# Reading a Nanobody Interface on HigA

The surface in question is mostly helical, with a few loop residues beside it. Oily side chains form its middle, and acidic and basic residues are scattered around them. It belongs to the HigA family addiction module antidote protein, a bacterial antitoxin, and the binder covering it is a nanobody. Every complex here is modelled and every binding outcome is predicted from those models; nothing has been measured in a lab.

Target sequence: MKKQFKNTYEPNSISPPGNTLAELLEEIGMSQKDFAKRCELPEKTINEVIEAKFSISPEIALQFQRVLGTPAEFWNSREFRYREYLACKKENEMLQKEKNCKK

Starting nanobody sequence: QVQLQESGGGLVQPGGSLRLSCAASGSVSSIYFMGWYRQDPGKGRELVALIFRRGLTDYAGSVKGRFTISRDNAKNTVYLEMSSLKPEDTAVYYCNAGLLLSPDEHEGFWGQGTQVTVSS

Co-folded model of the target and the binder:
């Protein structure tokens, strides 16, 4: 039961790939603990990916592909775009510029 | 079991458009994503576009802005609308579906492929 974990939605932001992972696990009815076991990863790692506290490495993307069938390229691309968006947003805040980060 | 049938490929001039279709049959209620890959001879397959059951879409950078993936749930059919086609888009295009069979099972299925050729 993960009703306390919320997908953060901001209309003018890009969502982390962990939101998509949480949605897929809910849809297939697989717990984070069971998913972590199948991926051969610590449950803490999965929890932190979902909370956007841990990056999806290329190796993790392949493990997600093996367990869920979703392409590793999807995970890699989404992680890169999320990190690029965060970097751009942080730079705008430092420079007090209007937001012009790509979504 | 799911069967996937692609159609809509063909020969088109640069700058042209094509619409690919992928009709799914069988256990279609179990599909939780569908997508398109393409493959040049001698190279690995490249992911082109994905669409998830809940509507999220994603695209390869090389096709973003030119290709659109969409779904007609009533027909269990996914489309790839390709515009501003370039010679480098020439490839065999494969439909793919990921299935949700149970909490402990998933399967992936592929179509036979449809040729897209962009040439003068």
């Amino acid at each position: 039961m993960k009703k306390q974990f919320k997908n953060t939605y901001e209309p003018n932001s890009i969502s982390p790939p962990g939101n998509t992972l949480a949605e897929l696990l809910e849809e297939i009815g697989m717990s984070q603990k069971d998913f972590a076991k199948r991926c051969e990863l610590p449950e803490k790692t999965i929890n932190e990916v979902i909370e956007a506290k841990f990056s999806i490495s290329p190796e993790i993307a392949l493990q997600f592909q093996r367990v869920l069938g979703t392409p590793a390229e999807f995970w890699n691309s989404r992680e890169f775009r999320y990190r690029e968006y965060l970097a751009c947003k942080k730079e705008n805040e430092m420079l007090q510029k209007e937001k012009n980060c790509k979504k | 079991q799911v069967q996937l049938q692609e159609s809509g490929g063909g020969l088109v001039q640069p700058g042209g458009s094509l619409r690919l279709s992928c009709a799914a049959s069988g256990s279609v209620s179990s599909i939780y994503f569908m997508g398109w890959y393409r493959q040049d001879p001698g190279k690995g397959r490249e992911l082109v576009a994905l669409i998830f059951r809940r509507g999220l879409t994603d695209y390869a950078g090389s096709v973003k802005g030119r290709f659109t993936i969409s779904r007609d749930n009533a027909k269990n059919t996914v489309y790839l609308e390709m515009s501003s086609l370039k010679p480098e888009d020439t490839a065999v295009y494969y439909c793919n579906a990921g299935l949700l069979l149970s909490p402990d099972e998933h399967e992936g299925f592929w179509g036979q492929g449809t040729q897209v050729t962009v040439s003068s």

Binder residues are numbered straight along the chain, not by an antibody scheme. In the starting model, binder F33, L47, L50, F52 and L56 cover an oily area around target L24, P71 and F74. Charged pairs surround it: binder R53 with target E27, D58 with R81, and D104 with R38. Each design below changes two binder residues in the baseline, the best design so far. Try to guess each outcome before reading the result.

## 1. R54Y/L56F

Both positions are in CDR2. R54 only grazes target E23, E26 and E27, while L56 packs against T20 and F74. With R54Y/L56F, is binding to the target tightened or loosened?

Result: Loosened, by a wide margin, the models predict. The baseline stays. Neither new side chain is placed with confidence. One likely factor is that tyrosine gives up a positive charge near three acidic residues.

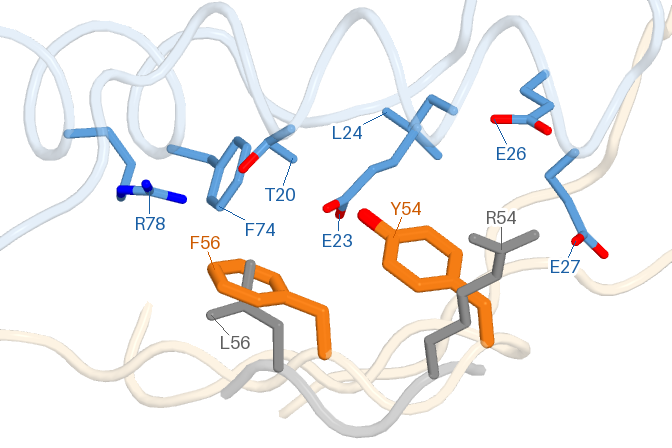
Close-up of R54Y/L56F, with old side chains gray, new ones orange and target residues, including E23, E27 and F74, blue. Dashes in these pictures mark polar contacts in a single prediction; the discussion ignores those that don't recur across predictions.

## 2. Y32F/F33M

These CDR1 neighbors meet different parts of the target: Y32 packs on L24, and F33 on G69, T70 and P71. Is the Y32F/F33M variant a stronger or weaker binder than the baseline?

Result: Weaker, and predicted to be far weaker, so the baseline stands. The new contacts are unresolved. Methionine is still oily but lacks an aromatic ring, which may matter beside P71.

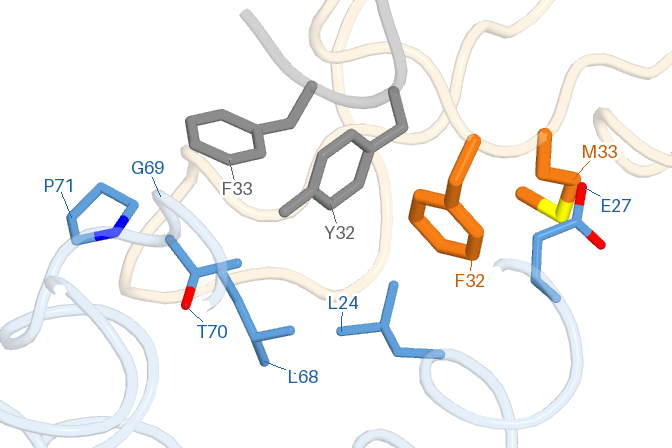
Close-up of Y32F/F33M near target L24, G69, T70 and P71.

## 3. F33Q/R53M

F33 again covers G69, T70 and P71. In CDR2, R53 packs on E27 and forms a salt bridge with it. Say we engineered F33Q/R53M into the binder. Gain, loss, or no real change in binding?

Result: A predicted loss, clear but not among the largest. The baseline is kept. The model gives no reliable position for either replacement, but uncharged methionine cannot form a salt bridge with E27, a probable cost.

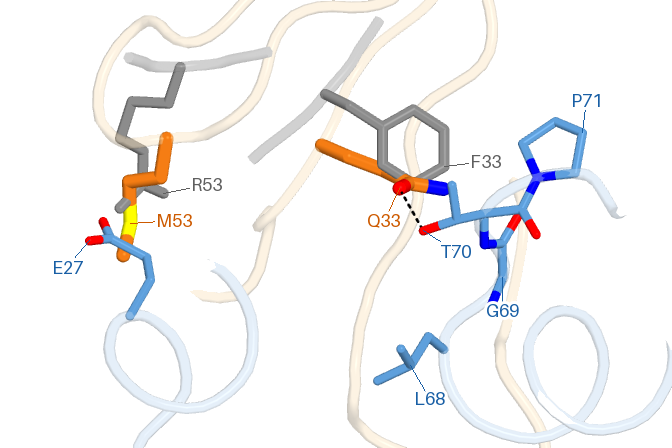
Close-up of F33Q/R53M near target E27, G69, T70 and P71.

## 4. D58M/H106I

D58, in CDR2, packs on F74 and R78 and pairs with R81 through a salt bridge. H106, in CDR3, packs on L68 and G69. Does D58M/H106I improve binding, or is it a liability?

Result: It's a liability, and a large one by prediction. The baseline is unchanged. Where the new side chains settle is unclear; losing the negative charge that faces R81 probably hurts.

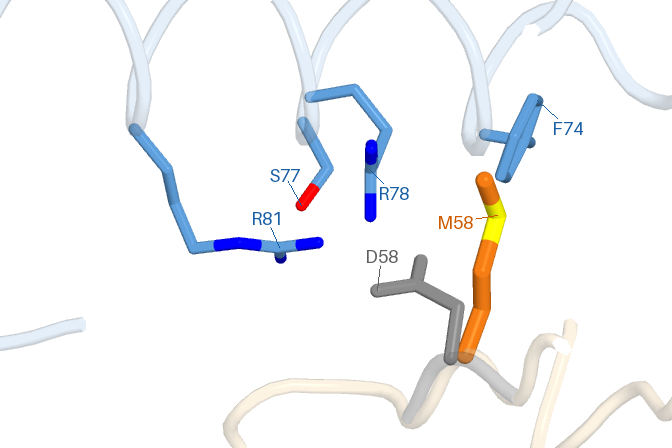
Close-up of D58M, laid onto the earlier design's pose, near target F74, R78 and R81.

## 5. F52L/D58E

F52, in CDR2, packs on L24, T70 and F74. D58 has the contacts just described. Please excuse the basic question, but what does F52L/D58E do to affinity for the target?

Result: It reduces it sharply, according to the prediction, and the baseline holds. Glutamate keeps the negative charge, so charge alone does not explain the drop. Leucine's smaller, non-aromatic side chain may cover the oily area less well, though neither new contact is resolved.

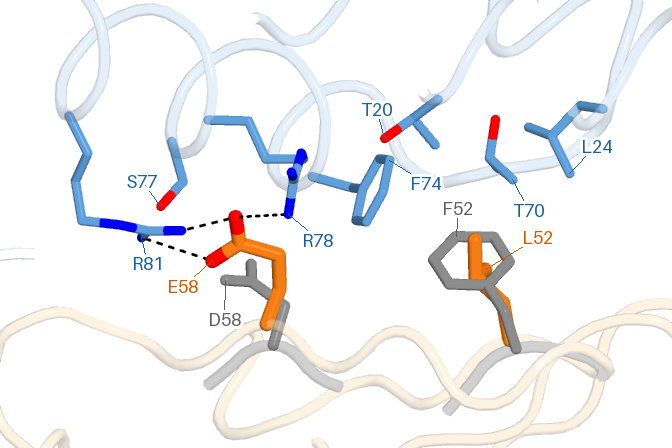
Close-up of F52L/D58E near target L24, T70, F74 and R81.

## 6. Y32F/F33Y

This substitution takes a hydroxyl from position 32, which packs on L24, and adds one at position 33, which packs on G69, T70 and P71. Relative to the baseline, would Y32F/F33Y be expected to raise or lower binding to the target?

Result: Lower it, most likely, by a plain margin. The baseline remains. Both positions stay aromatic, and with no dependable pose for either side chain, the contacts offer no explanation.

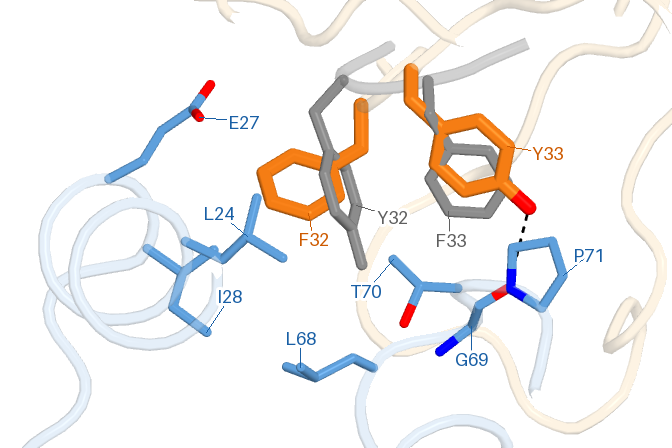
Close-up of Y32F/F33Y near target L24, G69, T70 and P71.

## 7. Y32L/F52P

Y32 and F52 both pack on target L24, and F52 also reaches T70 and F74. With Y32L/F52P, is binding to the target tightened or loosened?

Result: Loosened, and heavily, in the prediction. The baseline stays put. The replacements have no trustworthy placement, but two aromatic side chains are gone from around L24, a plausible reason for the loss.

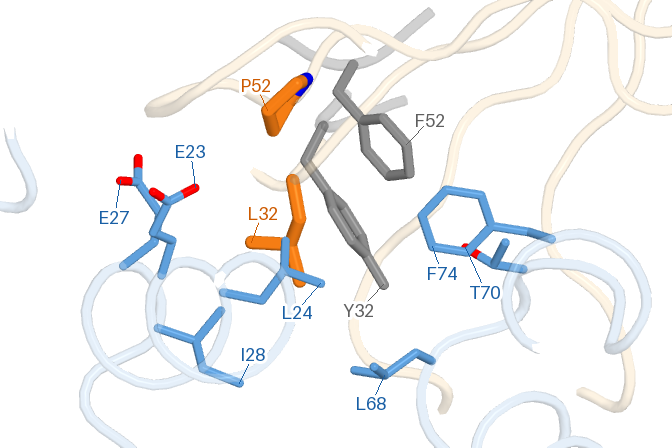
Close-up of Y32L/F52P near target L24, T70 and F74.

## 8. L56R/P103Y

L56 packs on T20 and F74, while P103, in CDR3, makes only slight contact with M30. Is the L56R/P103Y variant a stronger or weaker binder than the baseline?

Result: Weaker, with a large predicted drop. The baseline carries on. The modelled contacts are too uncertain to read, though a charged arginine is probably a poor substitute for leucine against oily F74.

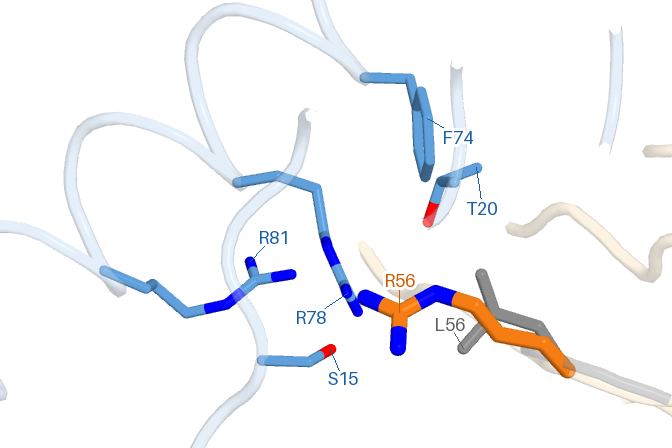
Close-up of L56R, laid onto the earlier design's pose, near target T20 and F74.

## 9. Y32R/F33Y

Here Y32, packed on L24, becomes a charged residue, and F33, packed on G69, T70 and P71, becomes tyrosine. Say we engineered Y32R/F33Y into the binder. Gain, loss, or no real change in binding?

Result: Loss, and a large one as predicted. The baseline survives. No firm new contacts emerge; arginine's charge is likely a poor match for oily L24.

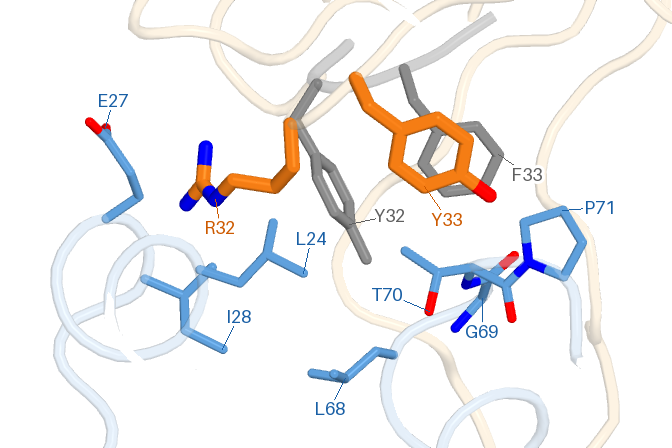
Close-up of Y32R/F33Y near target L24, G69, T70 and P71.

## 10. L100R/D104Y

Both residues lie in CDR3. L100 packs on I28, while D104 packs on R38 and forms a salt bridge with it. Does L100R/D104Y improve binding, or is it a liability?

Result: It improves binding, and the predicted gain is large. Both substitutions enter the new baseline. R100 packs on I28 and L68 and hydrogen-bonds to the backbone of L68. Y104 packs on M30, D34 and R38 and hydrogen-bonds to D34. R54 also gains a hydrogen bond to the backbone of E23. These wider contacts probably outweigh the lost salt bridge, but the pair's shares cannot be separated.

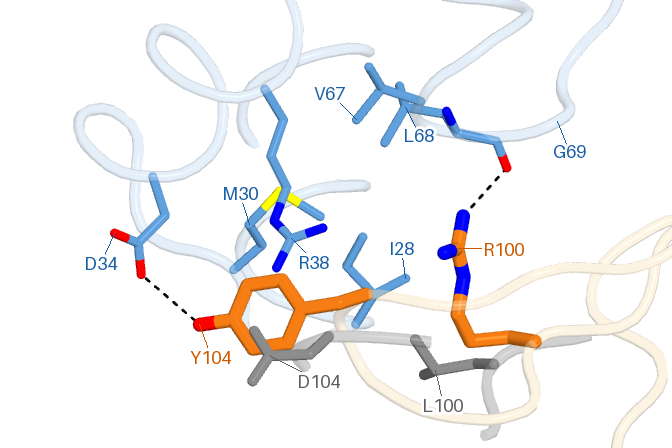
Close-up of L100R/D104Y near target I28, M30, D34, R38 and L68.

## 11. T57I/H106D

T57, in CDR2, sits at the margin near R78. In this baseline H106 packs on L68 and G69 and hydrogen-bonds to the backbone of R66. Please excuse the basic question, but what does T57I/H106D do to affinity for the target?

Result: It reduces it greatly, the models suggest, and the baseline is retained. The new arrangement is not well defined. Aspartate is smaller than histidine, so it may pack less fully on L68.

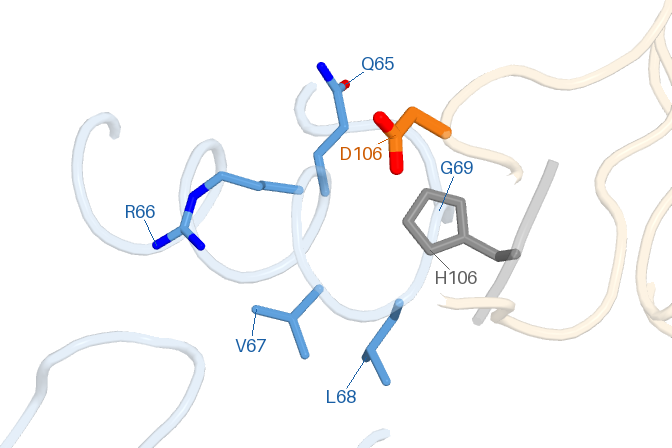
Close-up of H106D, laid onto the earlier design's pose, near target R66, L68 and G69.

## 12. Y32L/F33L

Y32 now packs on both L24 and I28, and F33 still covers G69, T70 and P71. Relative to the baseline, would Y32L/F33L be expected to raise or lower binding to the target?

Result: Lower it, most likely, and by a lot. The baseline does not move. Leucine is oily, but this pair removes both aromatic rings at once, a possible cause that the unsettled model cannot confirm.

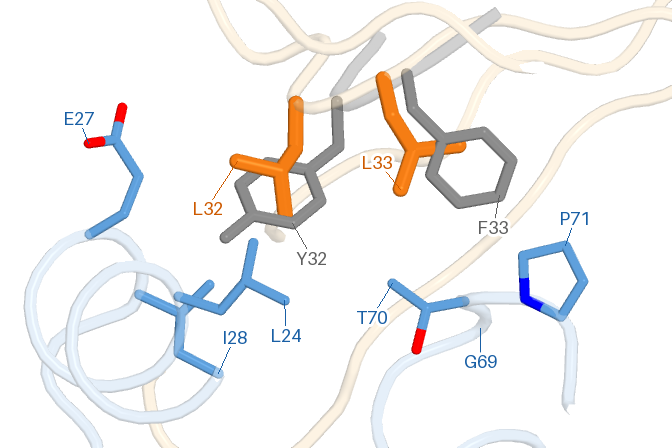
Close-up of Y32L/F33L near target L24, I28, G69, T70 and P71.

## 13. F33L/P103I

F33 packs on G69, T70 and P71; P103 brushes I28, G29 and M30. With F33L/P103I, is binding to the target tightened or loosened?

Result: Tightened, by a plain predicted margin, and both substitutions join the baseline. I103 packs on M30, an oily match that may help. Yet L33 keeps only T70, R54 loses its hydrogen bond to E23, and R100 no longer packs on L68. The contacts therefore do not fully explain the gain, or divide it between the two.

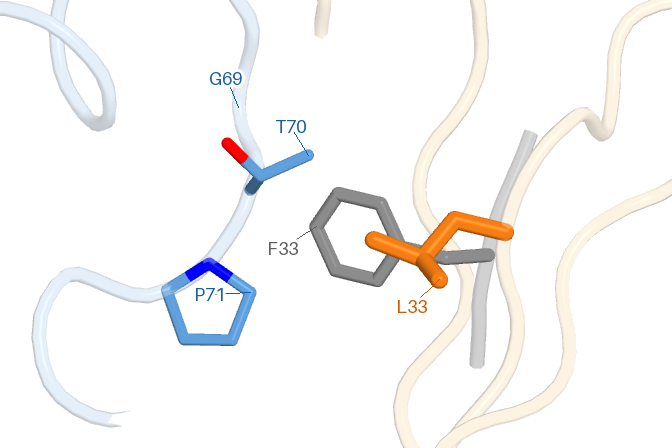
Close-up of F33L near target G69, T70 and P71.

## 14. Y32T/Y59S

Y32 hydrogen-bonds to the backbone of L68 in this baseline, and Y59, in CDR2, lightly meets R81. Is the Y32T/Y59S variant a stronger or weaker binder than the baseline?

Result: Neither; it is predicted to be about on par, and the baseline is left as it was. T32 only skims E27, and S59 stays near R81. The contacts do not show what offsets the lost hydrogen bond.

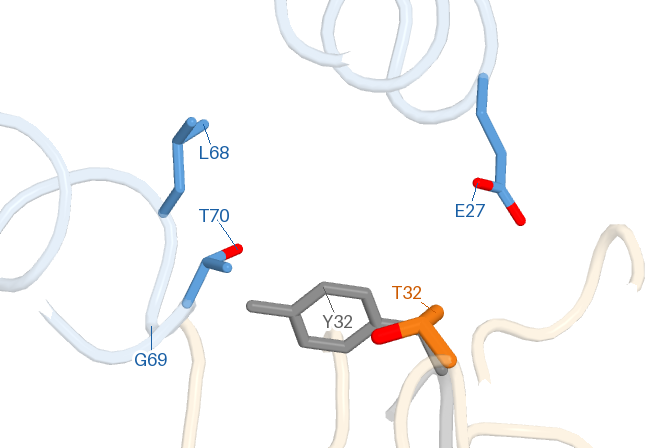
Close-up of Y32T near target E27, L68, G69 and T70.

## 15. F52L/R54K

F52 packs on L24, T70 and F74, and R54 passes close to E23 and E27. Say we engineered F52L/R54K into the binder. Gain, loss, or no real change in binding?

Result: Loss, predicted to be severe, so the baseline is untouched. Lysine preserves the positive charge, which points, tentatively, to the missing aromatic ring at 52. No clear pose is available to check this.

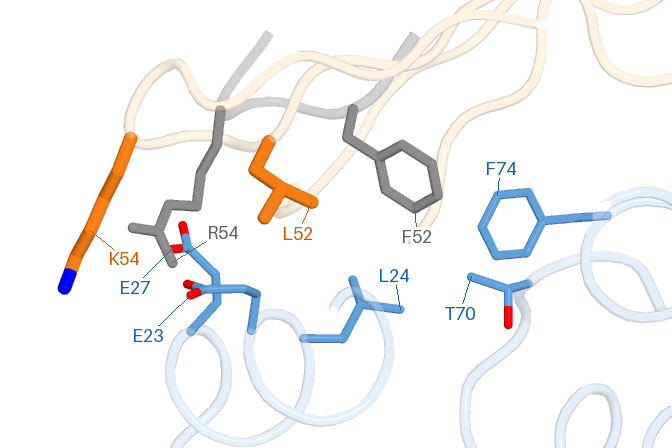
Close-up of F52L/R54K near target E23, L24, E27, T70 and F74.

## 16. Y32W/F52D

Y32 holds its hydrogen bond to the L68 backbone, and F52 its packing on L24, T70 and F74. Does Y32W/F52D improve binding, or is it a liability?

Result: It's a liability, with a steep predicted fall, and the baseline persists. The new contacts cannot be trusted in detail, but a negative charge at 52 is likely unwelcome beside oily L24 and F74.

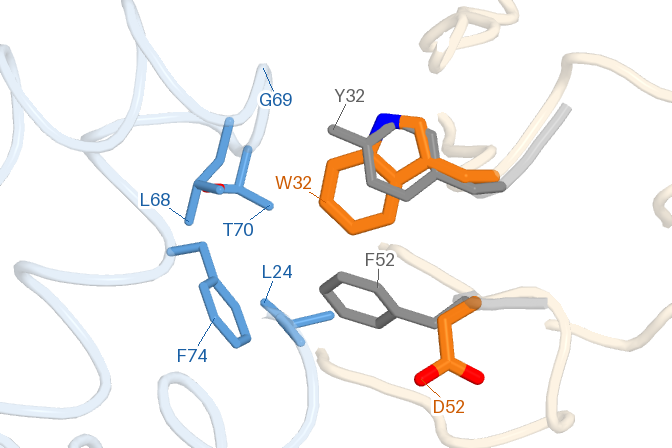
Close-up of Y32W/F52D, laid onto the earlier design's pose, near target L24, L68, T70 and F74.

## 17. D58F/G98V

D58 packs on F74 and has salt bridges with R78 and R81. G98, in CDR3, has no steady contact with the target. Please excuse the basic question, but what does D58F/G98V do to affinity for the target?

Result: It raises it, by a plain margin in the prediction, and both substitutions become part of the baseline. F58 packs on F74, S77, R78 and R81, and V98 packs on G69. Y32 regains L24, and the backbone of Y59 hydrogen-bonds to R81, though L47 loses F74. Broader packing may repay the lost salt bridges; the credit stays shared.

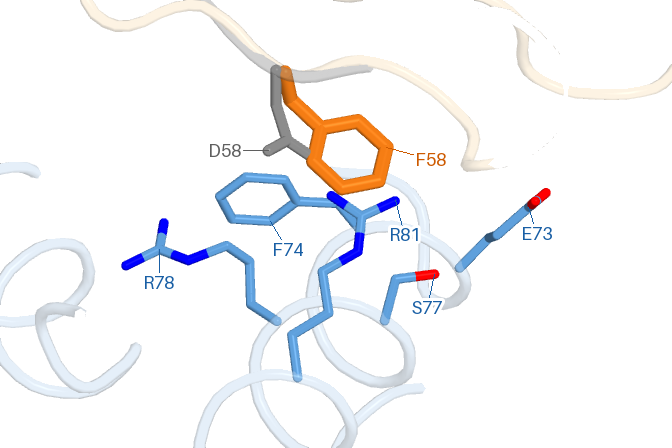
Close-up of D58F near target F74, S77, R78 and R81.

## 18. F52T/F58T

F52 packs on L24, T70 and F74; F58 packs on F74, S77, R78 and R81. Relative to the baseline, would F52T/F58T be expected to raise or lower binding to the target?

Result: Lower it, most likely, and substantially. The baseline stands. T52 only skims L24 and E27, and T58 keeps just F74 and R78. Nearby, Y37 picks up P71 and E73, while L47 trades those two for F74 and L50 loses P71. Threonine is probably too small to replace either aromatic side chain.

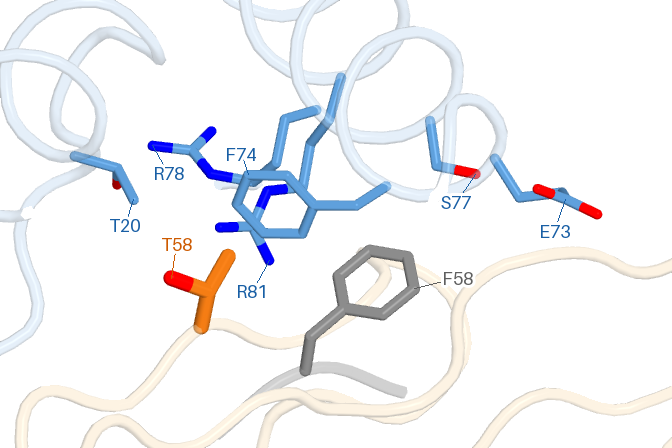
Close-up of F58T near target F74, S77, R78 and R81.

## 19. R53N/H106D

R53 forms a salt bridge with E27. H106 packs on L68 and G69 and hydrogen-bonds to the backbones of R66 and G69. With R53N/H106D, is binding to the target tightened or loosened?

Result: Loosened, with a large predicted loss, and the baseline is kept. N53 makes slight contact with E27, and D106 does the same with V67 and L68. Y32 loses L24, F58 loses R81, and the Y59 backbone loses its hydrogen bond to R81. Uncharged asparagine cannot replace the salt bridge, a likely part of the cost.

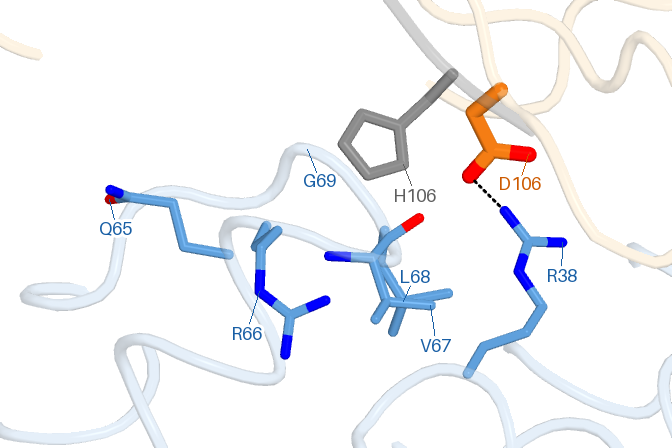
Close-up of H106D near target R66, V67, L68 and G69.

## The best design

The best design is the baseline from design 17, carrying F33L, D58F, G98V, L100R, P103I and D104Y. It is predicted to bind far better than the start.

Final nanobody sequence: QVQLQESGGGLVQPGGSLRLSCAASGSVSSIYLMGWYRQDPGKGRELVALIFRRGLTFYAGSVKGRFTISRDNAKNTVYLEMSSLKPEDTAVYYCNAVLRLSIYEHEGFWGQGTQVTVSS

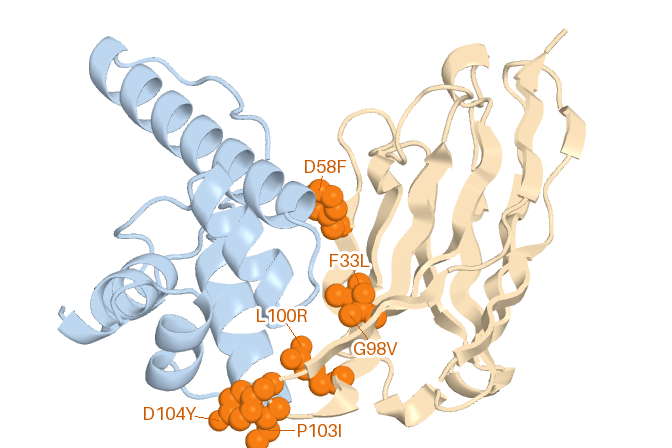
The whole final complex, with the target pale blue, the binder pale orange and the side chains that differ from the start shown as orange spheres.

## What this target wants from a binder

The predictions favor an oily, largely aromatic center. F52 covers L24, T70 and F74, and designs with leucine, proline, aspartate or threonine there all do much worse, though always alongside a second substitution. L50 and L56 support the same area; phenylalanine and arginine at 56 also appear in losing pairs. At 58, phenylalanine is favored over F74 and the neighboring arginines, while methionine, glutamate and threonine all appear in losing pairs.

Around that center, matched polarity seems to help. Keep arginine at 53 for E27; both designs without it lose. R54 sits near E23 and E27, and its replacements fare badly too, always in company. In CDR3, R100 and Y104 arrive together with the largest single gain, joining I28, the L68 backbone, M30, D34 and R38. Histidine at 106 suits the stretch from R66 to G69; isoleucine and aspartate there come only with large losses.

Some positions call for caution. Leucine at 33 fails beside Y32L but succeeds beside P103I, so context matters. Tyrosine at 32 looks useful yet not essential, since threonine holds level when paired with Y59S. I103 and V98 offer small oily contacts to M30 and G69, but their separate worth is unknown.

What to avoid, on these predictions, is a charged or small side chain at 52, a lost positive charge at 53, and an acid at 106. Trading a salt bridge for broader contacts can pay, as at 58 and 104, but which replacement takes over matters. Testing the paired substitutions one at a time would be the clearest next step.